# Substitutions in a minibinder against UPF0125 protein KDM89_17975

The starting design is a helical minibinder of 94 residues that lies across the strands and adjoining loops of its target, the betaproteobacterial UPF0125 protein KDM89_17975. All structures and outcomes described here are predictions from a structural model, plausible but untested by experiment.

Starting design: SLSAEDVELLLFPLVQAAGLPREEVQDPFDRLVRGRHRMSAREKIRVLYRFLDRVVRVVGEELADEPEIRAQAQRELRAVRANLDAVEEEVRRQ

Target: MAELIQVEVCYALPEQVFRIPLTLASGSDLAAALQQSGIAEKANIKDIGAMPVGIFGKKKTPDTVLKDGDRIEIYRPLTADPMEARRRRAVKQNRKRGTM

Structure prediction before any mutation:
Amino acid sequence: MAELIQVEVCYALPEQVFRIPLTLASGSDLAAALQQSGIAEKANIKDIGAMPVGIFGKKKTPDTVLKDGDRIEIYRPLTADPMEARRRRAVKQNRKRGTM
Amino acid sequence: SLSAEDVELLLFPLVQAAGLPREEVQDPFDRLVRGRHRMSAREKIRVLYRFLDRVVRVVGEELADEPEIRAQAQRELRAVRANLDAVEEEVRRQ
Repeated sequence: MAELIQVEVCYALPEQVFRIPLTLASGSDLAAALQQSGIAEKANIKDIGAMPVGIFGKKKTPDTVLKDGDRIEIYRPLTADPMEARRRRAVKQNRKRGTM
Repeated sequence: SLSAEDVELLLFPLVQAAGLPREEVQDPFDRLVRGRHRMSAREKIRVLYRFLDRVVRVVGEELADEPEIRAQAQRELRAVRANLDAVEEEVRRQ
């Protein structure tokens, strides 16, 4: 129990949802779960390290330490568009309104 | 054949990739997370419809000046609604 955790790696495409349950050592991080799941190979993801990831809809970094029961999510990009990267830099706090 | 949790997974990429404000969609999502082990299937479906409705509204408003991305998101949201409708129908039969 305290030595092992159960997590799930999920990746949703319009026609198919990958759900890969894993047993990991307590203290494992999100990157380890992605690697051990084999999701990049199974879903033909060319650069999984570049993809946004999260837990229960909240974006997380790959070094996030997992808890038992975590659902790890890989967020597919919208249709390929160079503008997506610019849009993701979007919405900063309203600091430019003269408080900075 | 998709579950209610599968429908959740289809919604979150749209929110994340489109850069939508998390606060606009966070309250229905927090309800799902806090209650996911205790919610009946019918309760999950109600919360998912509210979550989907909020995402549809926010996509229309926040992407108004990005029509290509908005149209793609709207197409995907229609597919998600169809999936949620199918899940709701299956649960009602049980």

Helix 1 of the binder supplies most of the interface. Its Glu5, Asp6 and Glu8 form salt bridges with target Arg19 or Arg71, Leu9 rests on the strands, and Phe12, Pro13 and Gln16 gather around target Tyr75. Helix 2 covers target Phe56, while helix 4 meets the target loop bearing Arg76, Leu78 and Thr79. Each trial modifies, and is compared with, the parent sequence, meaning the best design up to that point.

Trial 1. E66L is predicted to be tolerated, with no clear gain or loss. Glu66, in a binder loop, has no stable partner, whereas leucine lies against target Pro82, Ala85 and Arg86. Nearby, binder Glu62 and Asp65 gain polar contacts with target Arg86, and Asp65 also with Arg89. These additions bring no evident benefit, and the parent sequence is retained.

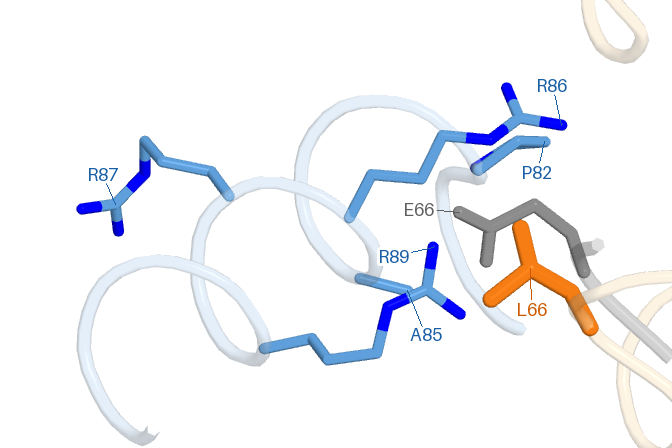
E66L beside target Pro82, Ala85 and Arg86, with the old side chain in gray, the new one in orange and target residues in blue. Dashes in these pictures mark polar contacts in a single prediction; the discussion ignores those that don't recur across predictions.

Trial 2. With F12H and F29T together, the modelled interface improves. Histidine keeps the helix 1 contacts of Phe12 with target Gly57 and Tyr75, while the smaller Thr29 in helix 2 holds target Phe56 but no longer reaches Gly57. The binder shifts, and its Leu10 leaves target Ala12. A polar ring may suit a site close to target Glu73, although this trial cannot separate the two substitutions. Both are carried forward.

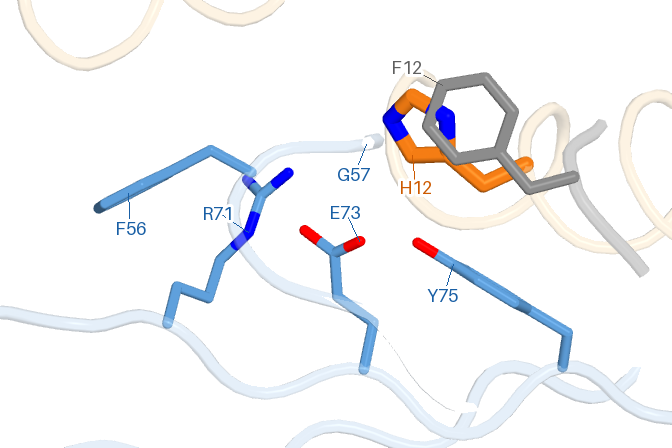
F12H with target Gly57, Glu73 and Tyr75.

Trial 3. R22L with D27E leaves predicted affinity about the same. Binder Arg22 lies against target Lys58, and its leucine replacement only grazes Gly57. Binder Asp27 has a marginal contact with Gly57 that glutamate does not maintain. Both loop positions appear to contribute little, and neither substitution is kept.

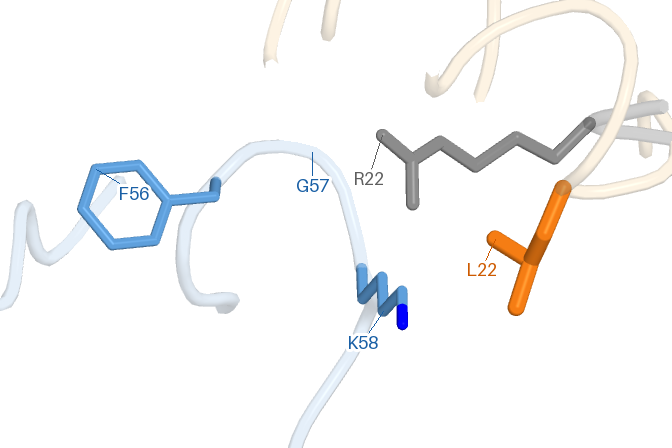
R22L near target Phe56, Gly57 and Lys58.

Trial 4. The pair E5D and E8I is predicted to diminish binding. In the parent sequence, Glu8 forms a salt bridge with target Arg71, which isoleucine scarcely reaches. Binder position 5 exchanges a faint contact with target Arg19 for a salt bridge to Arg71, and binder Arg34 pairs with target Asp70. The new bridges may fail to compensate for the one lost, though either helix 1 substitution could be responsible. Both are discarded.

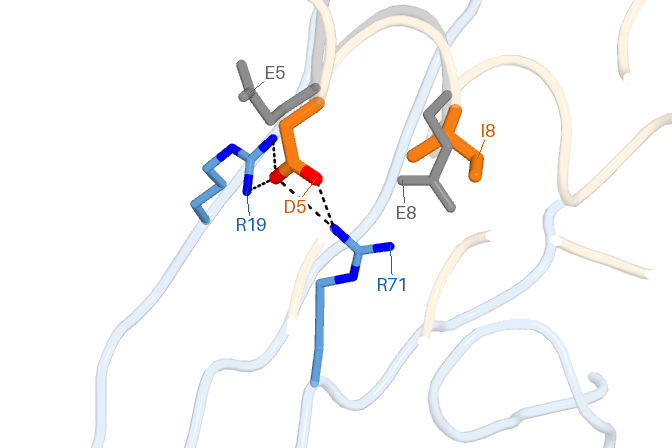
E5D and E8I with target Arg19 and Arg71.

Trial 5. A variant carrying E8L and Q16G is less likely to bind, by the model. It cannot be placed reliably on the target, so its contacts are unknown. Leucine removes the charge that pairs with target Arg71, and glycine removes the side chain resting on target Tyr75 while possibly loosening helix 1. Either loss could matter, and the parent sequence stands.

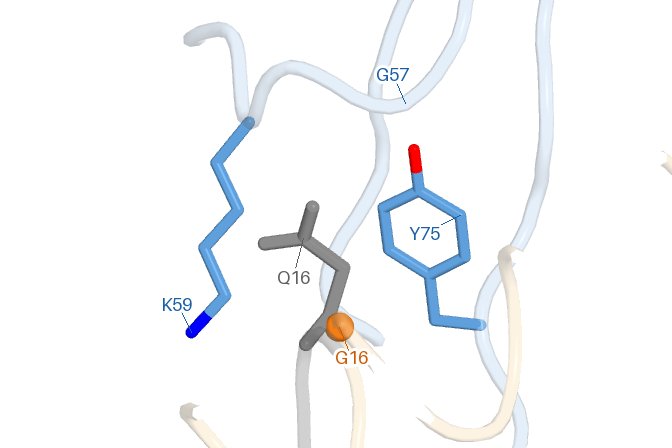
The site of Q16G, with target Gly57, Lys59 and Tyr75.

Trial 6. L9E is predicted to be severely damaging. Binder Leu9 sits on target Cys10, between Arg71 and Glu73, and no dependable binding arrangement emerges for the glutamate variant. The likely cost is that of burying a charge against cysteine and beside another acid, which the nearby arginine apparently cannot offset. Leucine is retained.

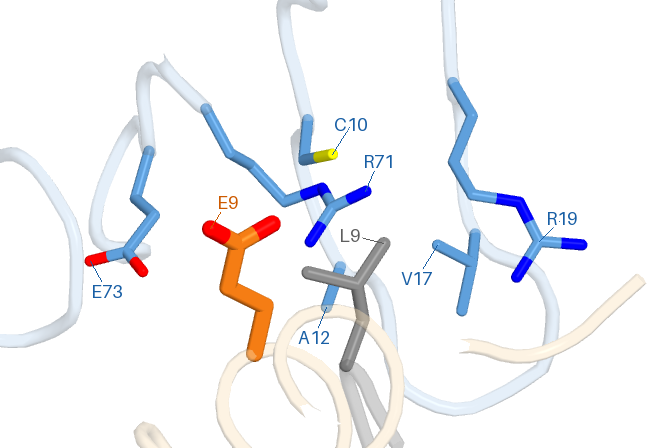
The site of L9E among target Cys10, Arg71 and Glu73.

Trial 7. A17Q is predicted to boost binding. Ala17, late in binder helix 1, touches target Pro77 and Leu78. Glutamine extends along target Pro52, Tyr75, Arg76 and Pro77 and forms hydrogen bonds to the backbone of Tyr75 and Arg76. Binder Asp30 also gains a salt bridge with target Lys58. Loops often leave backbone groups free to pair, and the benefit probably comes from an amide long enough to reach them. Gln17 enters the parent sequence.

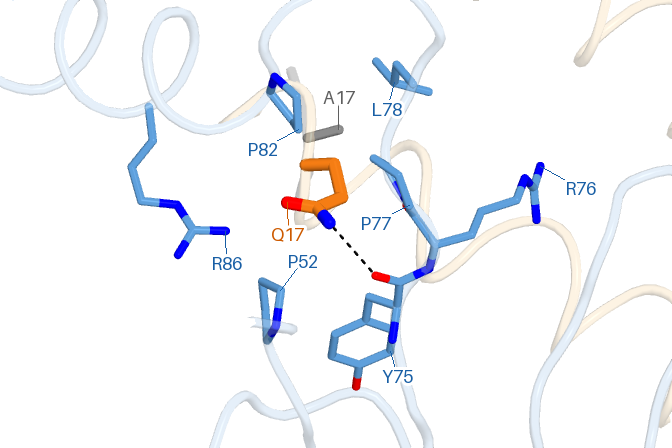
A17Q with target Pro52, Tyr75, Arg76 and Pro77, the old binder superimposed on the new pose.

Trial 8. When A18K and E66F are combined, predicted affinity is much lower. Both binder positions previously make only glancing contacts. Now Lys18 meets target Met83, Phe66 meets target Ala85 and Arg89, and binder Glu62 and Asp65 gain salt bridges. However, the binder moves, bringing its Arg22 near the similarly charged target Lys59, and its Gln17 loses the hydrogen bond to Tyr75 and its packing against Pro52 and Arg76. Peripheral contacts seem to come at the expense of more valuable ones, and the pair is dropped.

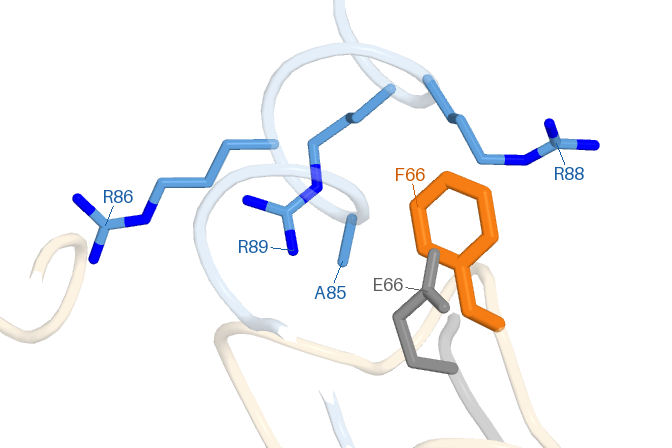
E66F beside target Ala85, Arg88 and Arg89.

Trial 9. K44R together with E76D is predicted to be advantageous. Binder position 44, in helix 3, makes no lasting target contact with either side chain. In helix 4, Asp76 preserves the salt bridge that glutamate makes with target Arg76 but gives up contact with target Pro14. The contacts do not explain the gain. Both substitutions are carried forward.

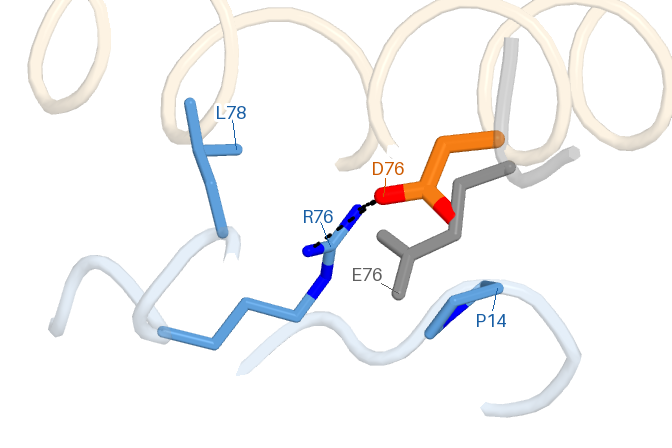
E76D with target Pro14, Arg76 and Leu78.

Trial 10. The modelled interface deteriorates with H12F and T29M. The restored binder Phe12 touches target Glu73 as well as Gly57 and Tyr75, and Met29 lies on target Gly57 where threonine lay on Phe56. As the binder repositions, its Leu10 trades target Val17 for Leu13 and Arg76, and its Gln17 stops packing against Arg76. A nonpolar ring beside an acid may be unfavorable, but the two substitutions are confounded here. The parent sequence is unchanged.

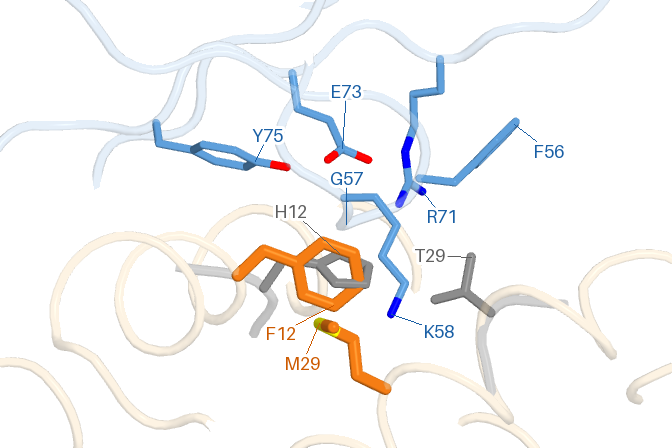
H12F and T29M with target Phe56, Gly57, Glu73 and Tyr75.

Trial 11. Q16M and T29I make the design far less likely to bind, by the model. Methionine preserves the packing of binder Gln16 against target Lys59 and Tyr75 but cannot reproduce its hydrogen bond to the Gly57 backbone. Binder Ile29 only brushes target Phe56, and binder Glu5, Leu10 and Gln17 also lose packing. The missing hydrogen bond is a plausible cause, although isoleucine may contribute. Neither substitution is adopted.

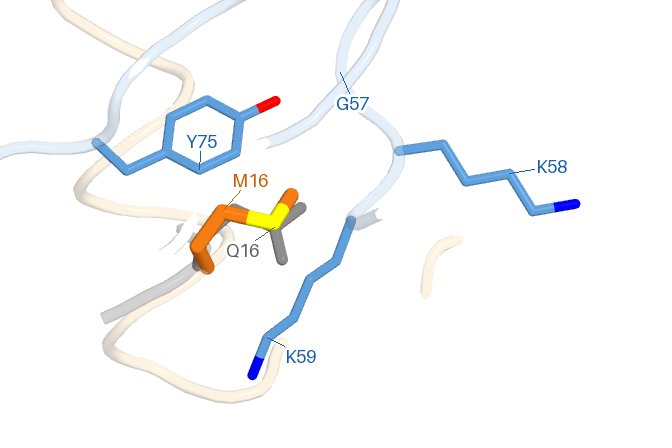
Q16M beside target Gly57, Lys59 and Tyr75.

Trial 12. H12F alone is predicted to diminish binding sharply. Phenylalanine adds target Phe56 and Glu73 to the Gly57 and Tyr75 contacts of histidine, while binder Thr29 gains Gly57 and binder Gln16 loses Lys59. The larger ring thus touches more of the target yet fares worse, suggesting that polarity matters more than bulk here. This trial isolates the preference for His12, which stays.

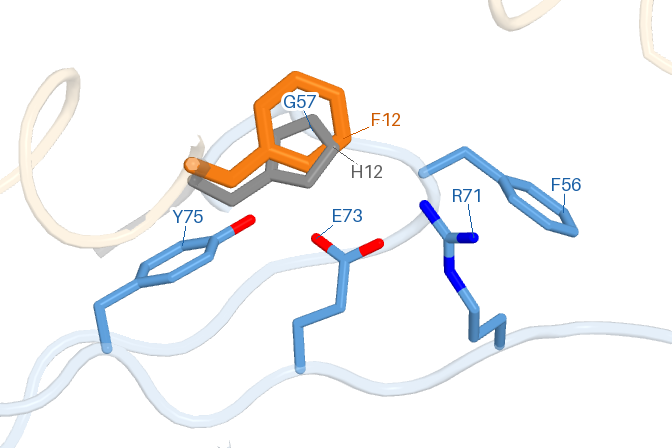
H12F among target Phe56, Gly57, Glu73 and Tyr75.

Trial 13. Predicted affinity is far lower with D6V and T29I. In the parent sequence, Asp6 lies on target Val17 and pairs with Arg19, while Thr29 touches target Phe56. The model finds no convincing placement for the variant. Valine cannot form the salt bridge, which may explain the loss, but Ile29 is also present in trial 11 and could share responsibility. Both are rejected.

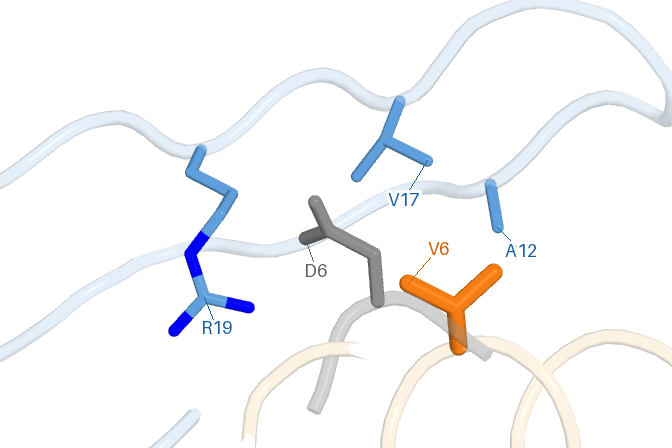
The site of D6V, with target Ala12, Val17 and Arg19.

Trial 14. On its own, Q16G is predicted to be highly damaging. Glycine can supply neither the side-chain hydrogen bond to target Gly57 nor the packing against Lys59 and Tyr75, and the position of the binder becomes uncertain. Glycine also tends to destabilize helices. A need for the amide would account for both this result and trial 11, where methionine supplies packing alone. Gln16 is kept.

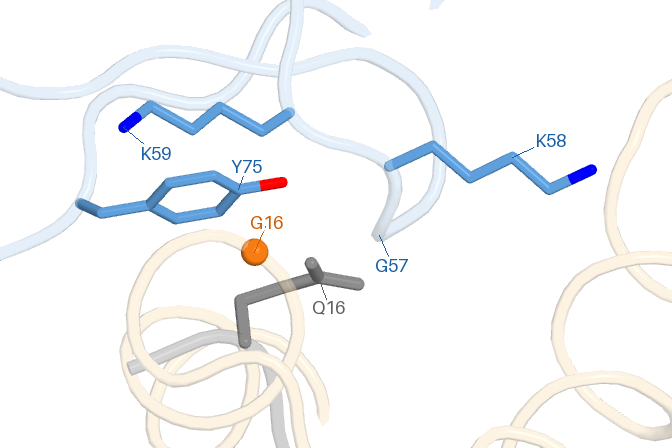
The site of Q16G beside target Gly57, Lys58, Lys59 and Tyr75.

Trial 15. I69T with D76E is predicted to be tolerated, without advantage. In binder helix 4, Thr69 contacts target Leu78 and Thr79 as isoleucine does, and Glu76 keeps the bridge to target Arg76 while regaining Pro14. Elsewhere, binder Glu66 pairs with target Arg89 and binder Gln16 leaves Lys59. Either acid appears workable at position 76, which cautions against crediting trial 9 to aspartate alone. The parent sequence remains in place.

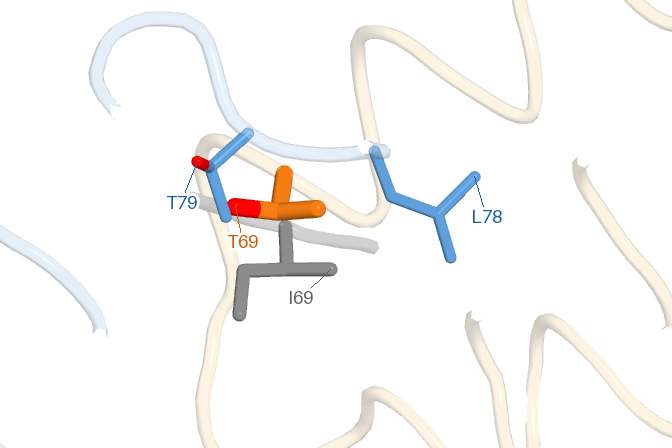
I69T with target Leu78 and Thr79.

Trial 16. With E5R and D27T, the modelled interface deteriorates greatly. In the parent sequence, Glu5 bridges target Arg19 and Arg71 despite lying near the target's own Glu8, whereas binder Asp27 merely skims Gly57. The variant has no well-defined bound position. Repulsion between the new arginine and the target arginines is the likeliest explanation, although E5R is not tested alone. The pair is set aside.

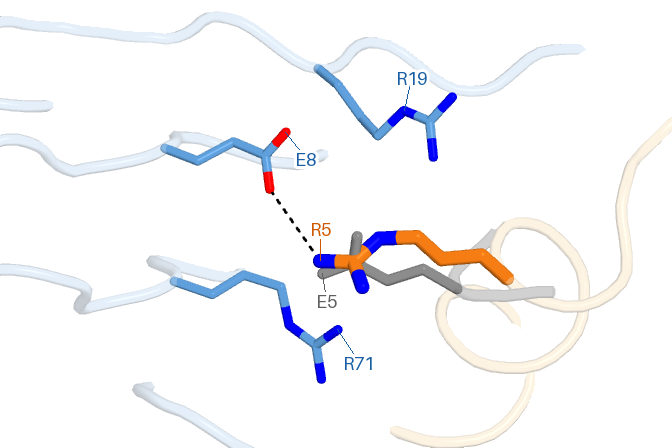
The site of E5R among target Glu8, Arg19 and Arg71.

Trial 17. L10Q is predicted to boost binding substantially. Leu10 of binder helix 1 rests against target Pro14 and Val17. Glutamine keeps the Val17 contact and adds hydrogen bonds to the backbone of target Leu13 and Pro14. Binder His12 also gains a hydrogen bond to target Glu73, and binder Asp76 now touches Pro14. As at position 17, an amide probably helps by satisfying loop backbone groups that a hydrocarbon can only cover. The substitution is kept.

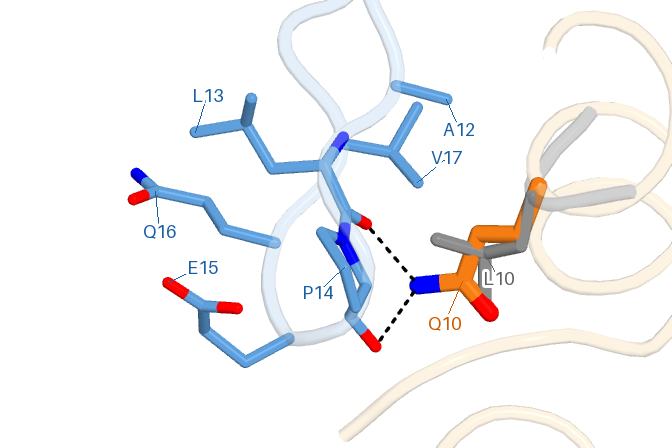
L10Q with target Leu13, Pro14 and Val17.

The design from trial 17 is the best overall, carrying L10Q, F12H, A17Q, F29T, K44R and E76D. By the model, it is far more likely to bind than the starting design, and its interface is predicted with confidence.

Final design: SLSAEDVELQLHPLVQQAGLPREEVQDPTDRLVRGRHRMSARERIRVLYRFLDRVVRVVGEELADEPEIRAQAQRDLRAVRANLDAVEEEVRRQ

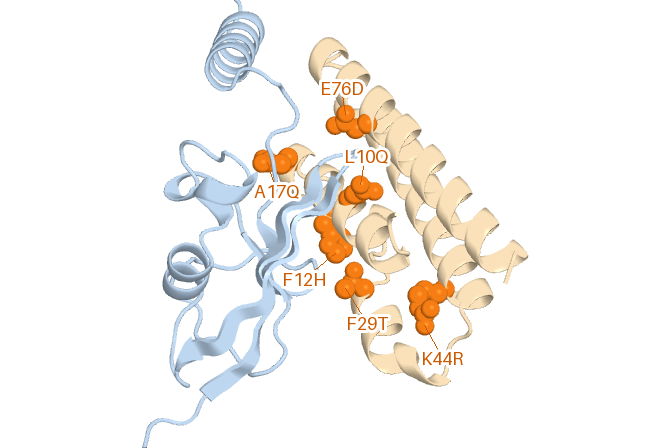
The final complex, with the target in pale blue, the binder in pale orange and side chains that differ from the start as orange spheres.

Against this target, the predictions favor a main helix that combines acidic, nonpolar and hydrogen-bonding side chains. Acids at binder positions 5, 6 and 8 face target Arg19 and Arg71, and a nonpolar Leu9 covers target Cys10. Glutamines at positions 10, 16 and 17 reach the backbone of target loops around Pro14, Gly57 and Tyr75, respectively, and histidine is preferred to phenylalanine at position 12, beside target Glu73. Binder Pro13 and Leu14 add packing, though neither is varied. Support comes from binder Thr29 and Val33 on target Phe56, binder Asp30 opposite target Lys58, and an acid at binder position 76 opposite target Arg76.

The predictions disfavor glutamate at position 9, loss of the amide at position 16, and variants that remove an acid from the start of helix 1 or put isoleucine at position 29, although the evidence on those acids and on Ile29 comes only from paired substitutions. Extra hydrophobic contact with the target segment from Pro82 to Arg89 shows no predicted benefit. Matching the target's charges and pairing with its exposed backbone appear more useful than simply touching more of its surface.